Client: Which surface of the target, a PTS system IIA subunit from Bacillota, does this 73-residue minibinder cover?

The target: MTDRSKMSLEEISFQIILYAGNARSFSMEGIALAREKKFEEARKKIEDAESAFVEAHHFQTELLQTEANGEPITPSVLLVHAQDHLMTSMTVKELAAEIIFLHESK

The starting binder: SEEIIKSLKKSIKYDFKTIKLFKKIKNRLEKKLEKDPDDKEIKFNIAIIEYLIEKWKEHAKDLMDLLIAVMAQ

Backbone model:
Amino acid sequence: MTDRSKMSLEEISFQIILYAGNARSFSMEGIALAREKKFEEARKKIEDAESAFVEAHHFQTELLQTEANGEPITPSVLLVHAQDHLMTSMTVKELAAEIIFLHESK
Amino acid sequence: SEEIIKSLKKSIKYDFKTIKLFKKIKNRLEKKLEKDPDDKEIKFNIAIIEYLIEKWKEHAKDLMDLLIAVMAQ
């Protein structure tokens, strides 16, 4: 089933979107937990968000490094969409951490 | 807090690494265009990469603004 010889641009873009989405979901869960004053659980969710984001960024870096060193790709709508997910998930993750800190400090 | 500041600094570094890689891709597309100057597909691809570079620069600026705000607390 899985062809591991080489992932296509589309397949890698989907992986970025998947892991970025997971990071965003974990971030939002962390905020919800902080609103309930479950701060240790909230921080654990931020750790989960960071782990998911690292995976998304790994796929991003691998793709771009390969394309920068080889024959340039034709950018696609899917690649652009994956960049949006990555940017928004990173921002949400960082803001979620600040929001949790603010709740804990009250 | 110190942890949030460290995370933001790391995320900003990720952004600049991404920008650098997109600039490298742009440079190779520009060299490809020199060999075929009327290739509209290559011109369009360069425009897309330029757009992505600008979006990532804006994102990095937003994270830097957030870092400054967190450090001012």

Consultant: Its two helices cover a largely helical face, from the target's Pro72–Pro75 loop, across Val80, Met87 and Met90, to Phe101. Every structure and outcome here is computed, not measured.

Client: How would binding shift with L29S and K32E?

Consultant: It would probably not shift. Binder position 29 nearly loses target Pro72, while position 32 trades a salt bridge with target Glu71 for contact with that proline. The starting parent sequence stays.

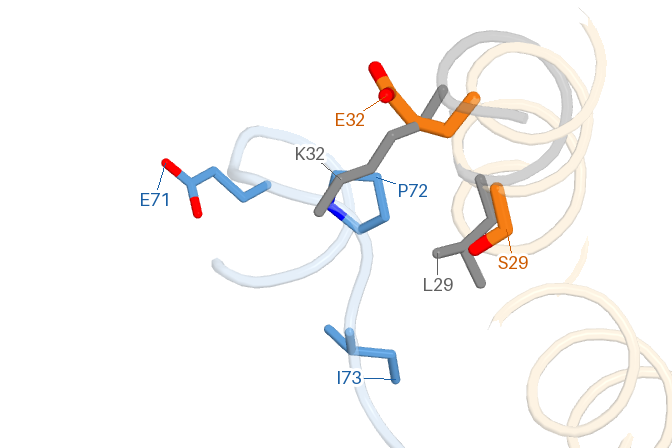
K32E and L29S near target Glu71, Pro72 and Ile73, with old side chains gray, new ones orange and target residues blue. These views use one predicted model apiece and draw its polar contacts as dashes; the text counts only contacts that most of the models share.

Client: How do L8M and K24E affect recognition?

Consultant: Predicted recognition suffers. Binder Met8 touches target Glu94 as leucine does, but Glu24 loses lysine's hold on target Ala68 and Asn69. Added negative charge may also suit this acidic region poorly.

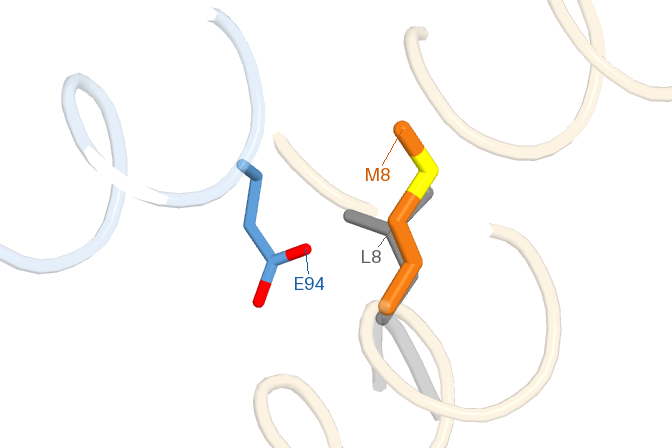
L8M beside target Glu94.

Client: Any binding penalty from R28S and L29F?

Consultant: None predicted, and no bonus either. Binder position 28 loses its hydrogen bonds to the target backbone, while Phe29 spreads over target Pro72, Ile73 and Pro75, perhaps compensating.

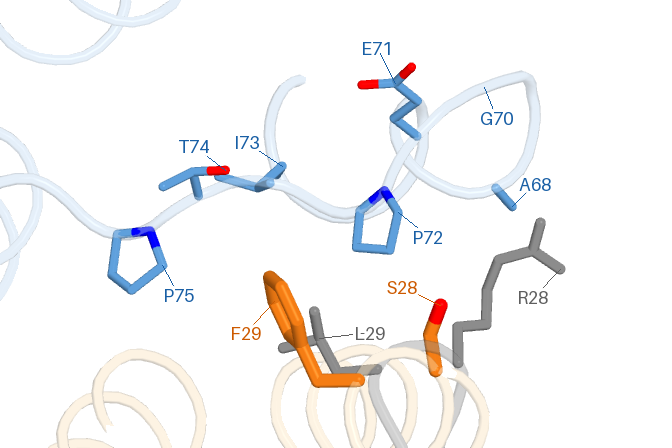
R28S and L29F along the target stretch from Ala68 to Pro75.

Client: Are S11Y and L21N harmful or helpful?

Consultant: Roughly neutral, as modelled. Binder Tyr11 swaps a hydrogen bond with target Glu94 for one with Glu50 and reaches Phe53 and Lys93, while Asn21 keeps target Leu64 but loses Gln65. Neither is carried forward.

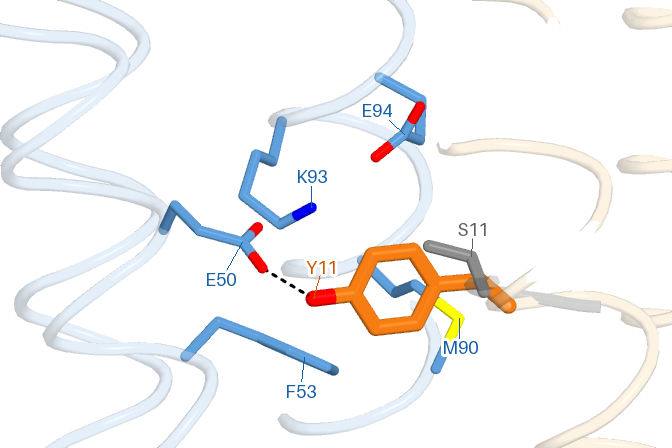
S11Y among target Glu50, Phe53, Met90, Lys93 and Glu94.

Client: Would the S11D and Y14F variant bind less well than the parent sequence?

Consultant: No, it is predicted to bind better. Binder Asp11 gives up serine's hydrogen bond to target Glu94 and sits near that like charge, but forms a salt bridge with Lys93. Without tyrosine's hydroxyl, binder Phe14 adds target Gln60, Leu86 and Met90 to Phe53 and His57. Either could explain the gain, and both enter the parent sequence.

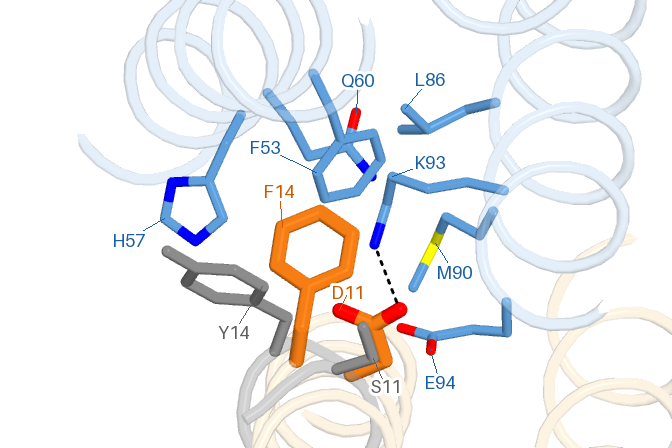
Y14F and S11D near target Phe53, His57, Met90, Lys93 and Glu94.

Client: What is your best estimate for F14N and L21V?

Consultant: They strengthen binding, by this estimate. Binder Asn14 exchanges the ring's broad packing for a hydrogen bond to target His57. The smaller Val21 releases target Leu63 but keeps Leu64 and Glu67. New contacts appear at target Pro75, Ser76 and Leu79, so the binder may sit better overall. This becomes the parent sequence.

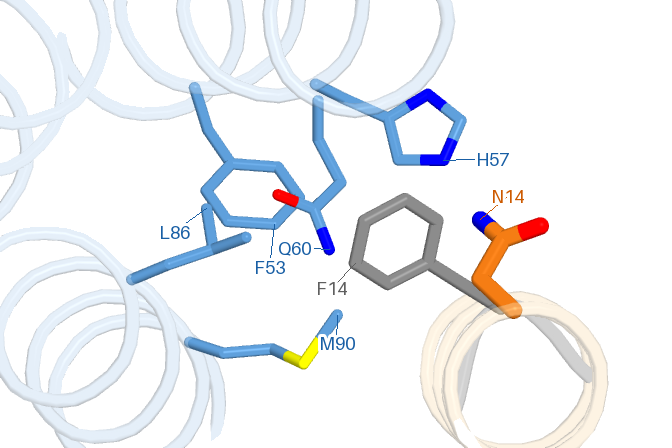
F14N near target Phe53, His57 and Gln60.

Client: What happens to binding with I25L and Y51F?

Consultant: It would likely weaken sharply. Binder Leu25 keeps target Glu67 but loses Ile73, and Phe51 only grazes target Val80. Hydrogen bonds to target His57 and Gln60 also vanish, suggesting that small shape changes can unsettle distant contacts.

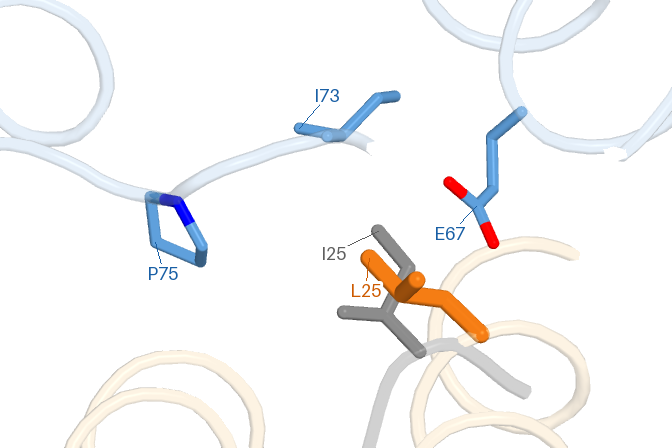
I25L beside target Glu67, Ile73 and Pro75.

Client: How well is the target recognised with D11Y and L52N?

Consultant: Much less well, in the prediction. Binder Tyr11 replaces the salt bridge to target Lys93 with a hydrogen bond to Glu50. Asn52 loses target Leu79 and puts a polar group against Val80. Tyr11 appears in an earlier neutral pair, so I suspect Asn52, though the parent sequence differs.

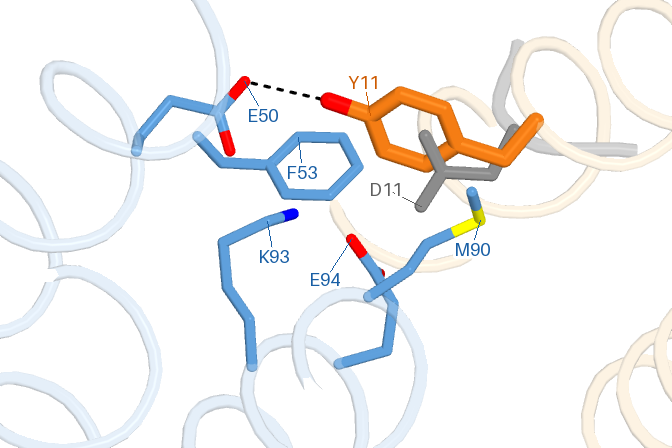
D11Y among target Glu50, Phe53, Met90, Lys93 and Glu94.

Client: Is there a cost to Y51F and L52A?

Consultant: Yes, a predicted penalty. Binder Phe51 still meets target Val80, but Ala52 nearly abandons leucine's patch of target Leu79, Val80 and Gln83. Lost hydrophobic packing is a plausible cause.

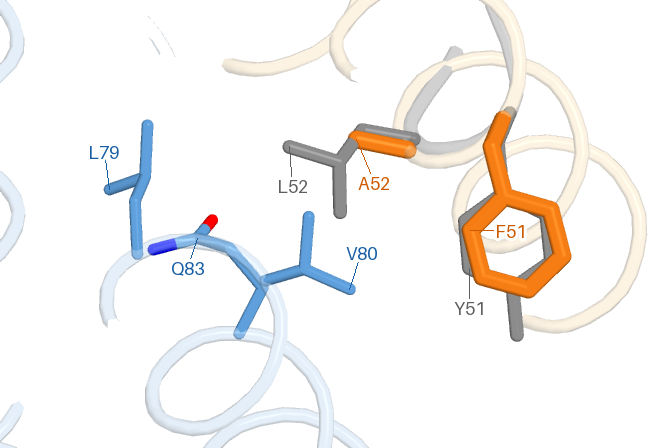
L52A and Y51F facing target Leu79, Val80 and Gln83.

Client: Do N14F and K57E help or harm the complex?

Consultant: Neither, by the computation. Binder Phe14 gives up the hydrogen bond to target His57 and adds packing on Gln60 and Met90. Binder position 57 has no lasting target contact either way. This hints that Val21 matters more than Asn14 in their shared gain. The parent sequence keeps Asn14.

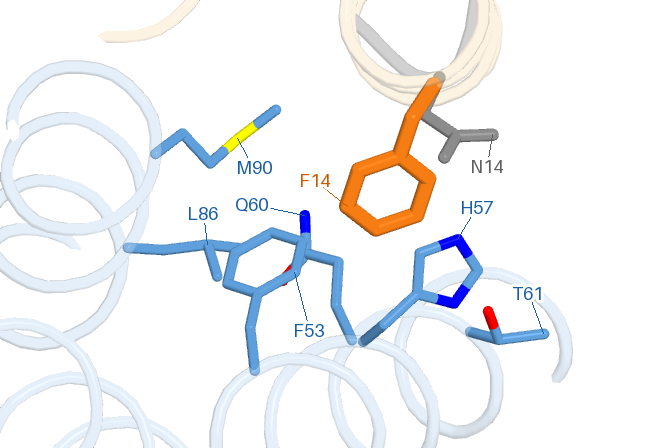
N14F near target His57, Gln60 and Met90.

Client: Would N45M with W56I bind less well?

Consultant: Yes, far less well, as predicted. In the parent sequence, binder Asn45 touches target Pro75, while Trp56 hydrogen-bonds to target Gln83 and covers Leu86, Met87 and Met90. The variant cannot be placed reliably, so its contacts are unknown, but isoleucine lacks both the ring's breadth and its hydrogen-bond donor.

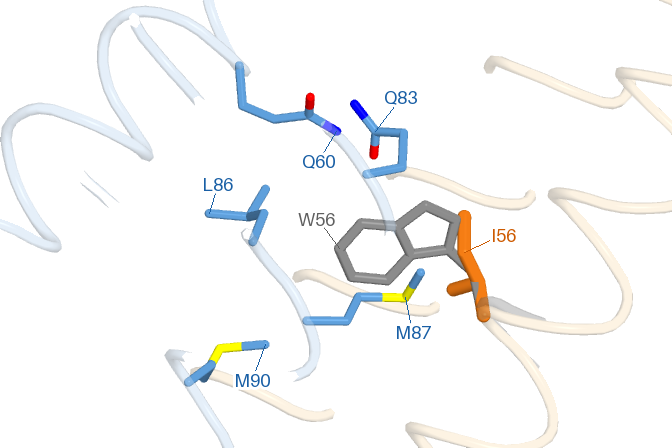
W56I with target Gln83, Leu86, Met87 and Met90.

Client: Do V21F and I25Y strengthen, weaken or preserve binding?

Consultant: They weaken it greatly, by this estimate. Both rings add contacts: binder Phe21 reaches target Leu63 and Ile73, and Tyr25 reaches Pro75 and bonds to the Ile73 backbone. Yet binder Thr18 and Phe22 lose target Leu64, so the bulk may displace its neighbours.

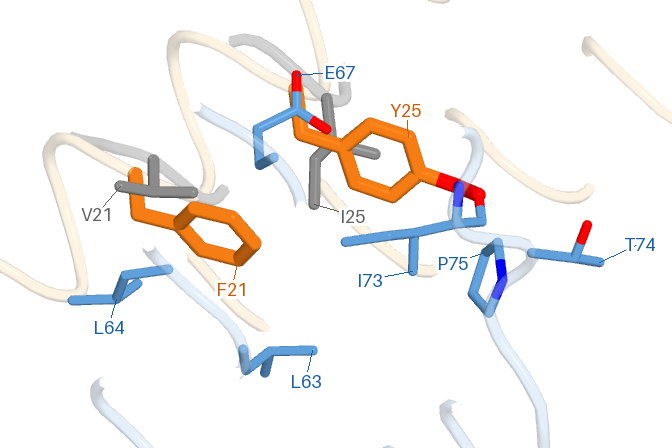
I25Y and V21F near target Leu63, Leu64, Glu67, Ile73 and Pro75.

Client: How would binding respond to R28Y and N45H?

Consultant: It would likely fall steeply. Binder Tyr28 keeps target Pro72 but loses arginine's salt bridge to Glu67 and hydrogen bond to the Ile73 backbone. His45 touches target Pro75 as asparagine does. The earlier neutral step with R28S comes from a parent sequence lacking those two bonds.

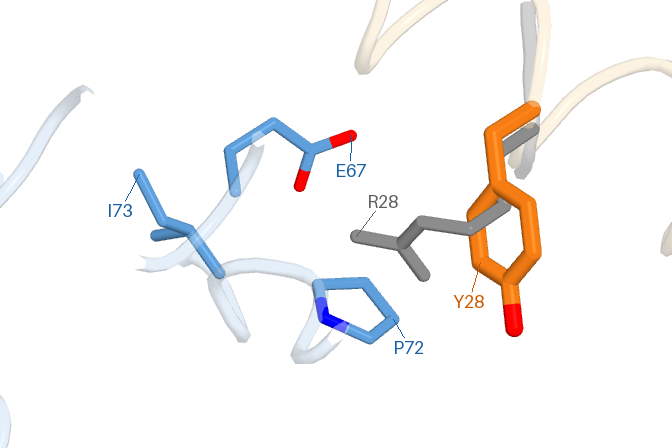
R28Y beside target Glu67, Pro72 and Ile73.

Client: What do T18W and I25Y do to recognition?

Consultant: Predicted recognition suffers badly. Binder Trp18 reaches target His57 but forfeits threonine's hydrogen bond to Gln60. Tyr25 leaves target Glu67 for Pro72 and bonds to the Ile73 backbone, which binder Arg28 releases. Crowding is again possible.

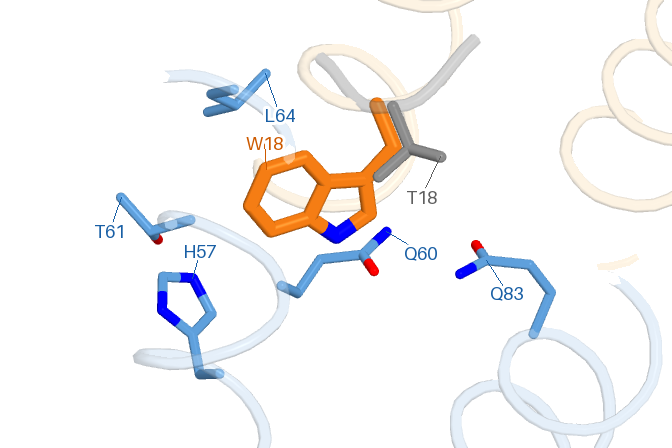
T18W among target His57, Gln60 and Leu64.

Client: Any penalty from I48A and L52Q?

Consultant: Yes, a large predicted one. Binder Ala48 keeps target Pro75 but loses Ser76, and Gln52 keeps only target Gln83, leaving Leu79 and Val80. Every step replacing Leu52 fares worse, which suggests this patch needs a substantial nonpolar side chain, though that substitution never comes alone.

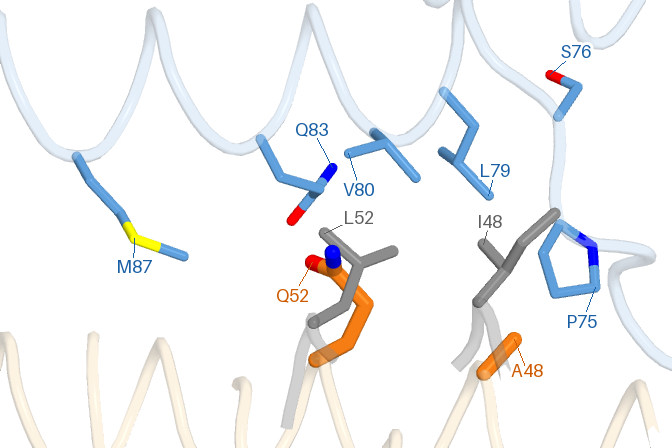
L52Q and I48A near target Pro75, Ser76, Leu79, Val80 and Gln83.

Client: Are S7H and K55F helpful or harmful?

Consultant: Very harmful, as modelled. Binder His7 touches target Glu50 in place of serine's hydrogen bond to Glu94. Phe55 keeps target Met87 but sets a nonpolar ring against Asp84, where lysine seems more suitable. Either substitution could be responsible.

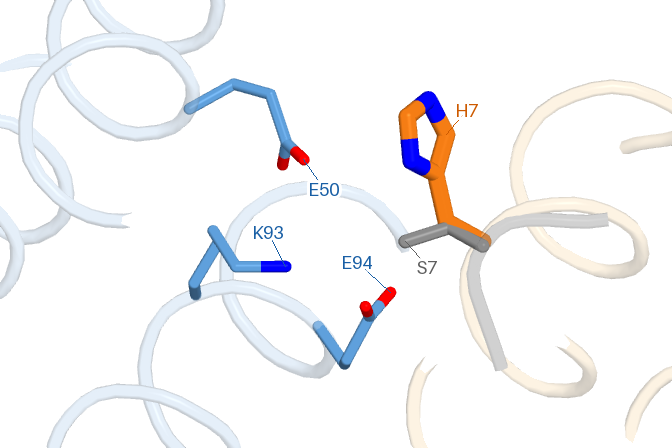
S7H near target Glu50, Lys93 and Glu94.

Client: Would R28Y with Y51K bind less well than the parent sequence?

Consultant: Yes, far less well, in the prediction. Binder Tyr28 again loses the bonds to target Glu67 and Ile73, and Lys51 leaves target Val80. A new salt bridge from binder Lys55 to target Asp84 apparently cannot compensate.

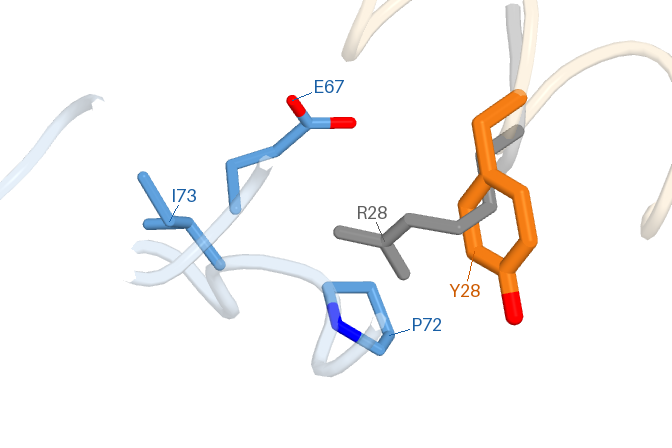
R28Y with target Glu67, Pro72 and Ile73.

Client: Which design is best overall?

Consultant: The one carrying S11D, Y14N and L21V relative to the start. It is predicted to bind far better, with a confidently modelled interface.

Its sequence: SEEIIKSLKKDIKNDFKTIKVFKKIKNRLEKKLEKDPDDKEIKFNIAIIEYLIEKWKEHAKDLMDLLIAVMAQ

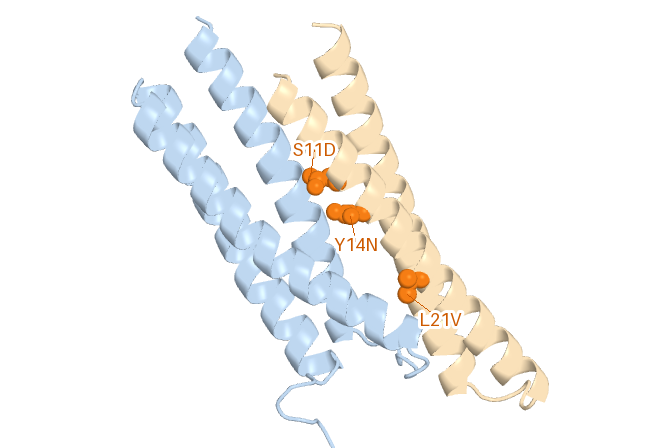
The final complex, target pale blue and binder pale orange, with side chains that differ from the start as orange spheres.

Client: So what does this target want from a binder?

Consultant: Allowing for the paired substitutions, the predictions favor a hydrophobic centre on the binder's second helix: Ile48 on target Pro75, Tyr51 and Leu52 on Val80, and Trp56 across Gln83, Leu86, Met87 and Met90. On the first helix, they favor compact, branched Val21 and Ile25 against target Leu64, Glu67 and Ile73.

They also favor matched polar partners: binder Ser7 with target Glu94, Asp11 with Lys93, Thr18 with Gln60, and Arg28 with Glu67. Binder position 14 appears to accept asparagine or phenylalanine against target His57.

The predictions argue against small or polar replacements for binder Leu52, losing Trp56, and aromatic rings at binder positions 18, 21, 25 and 28. On this surface, extra contacts from a larger side chain need not mean stronger predicted binding.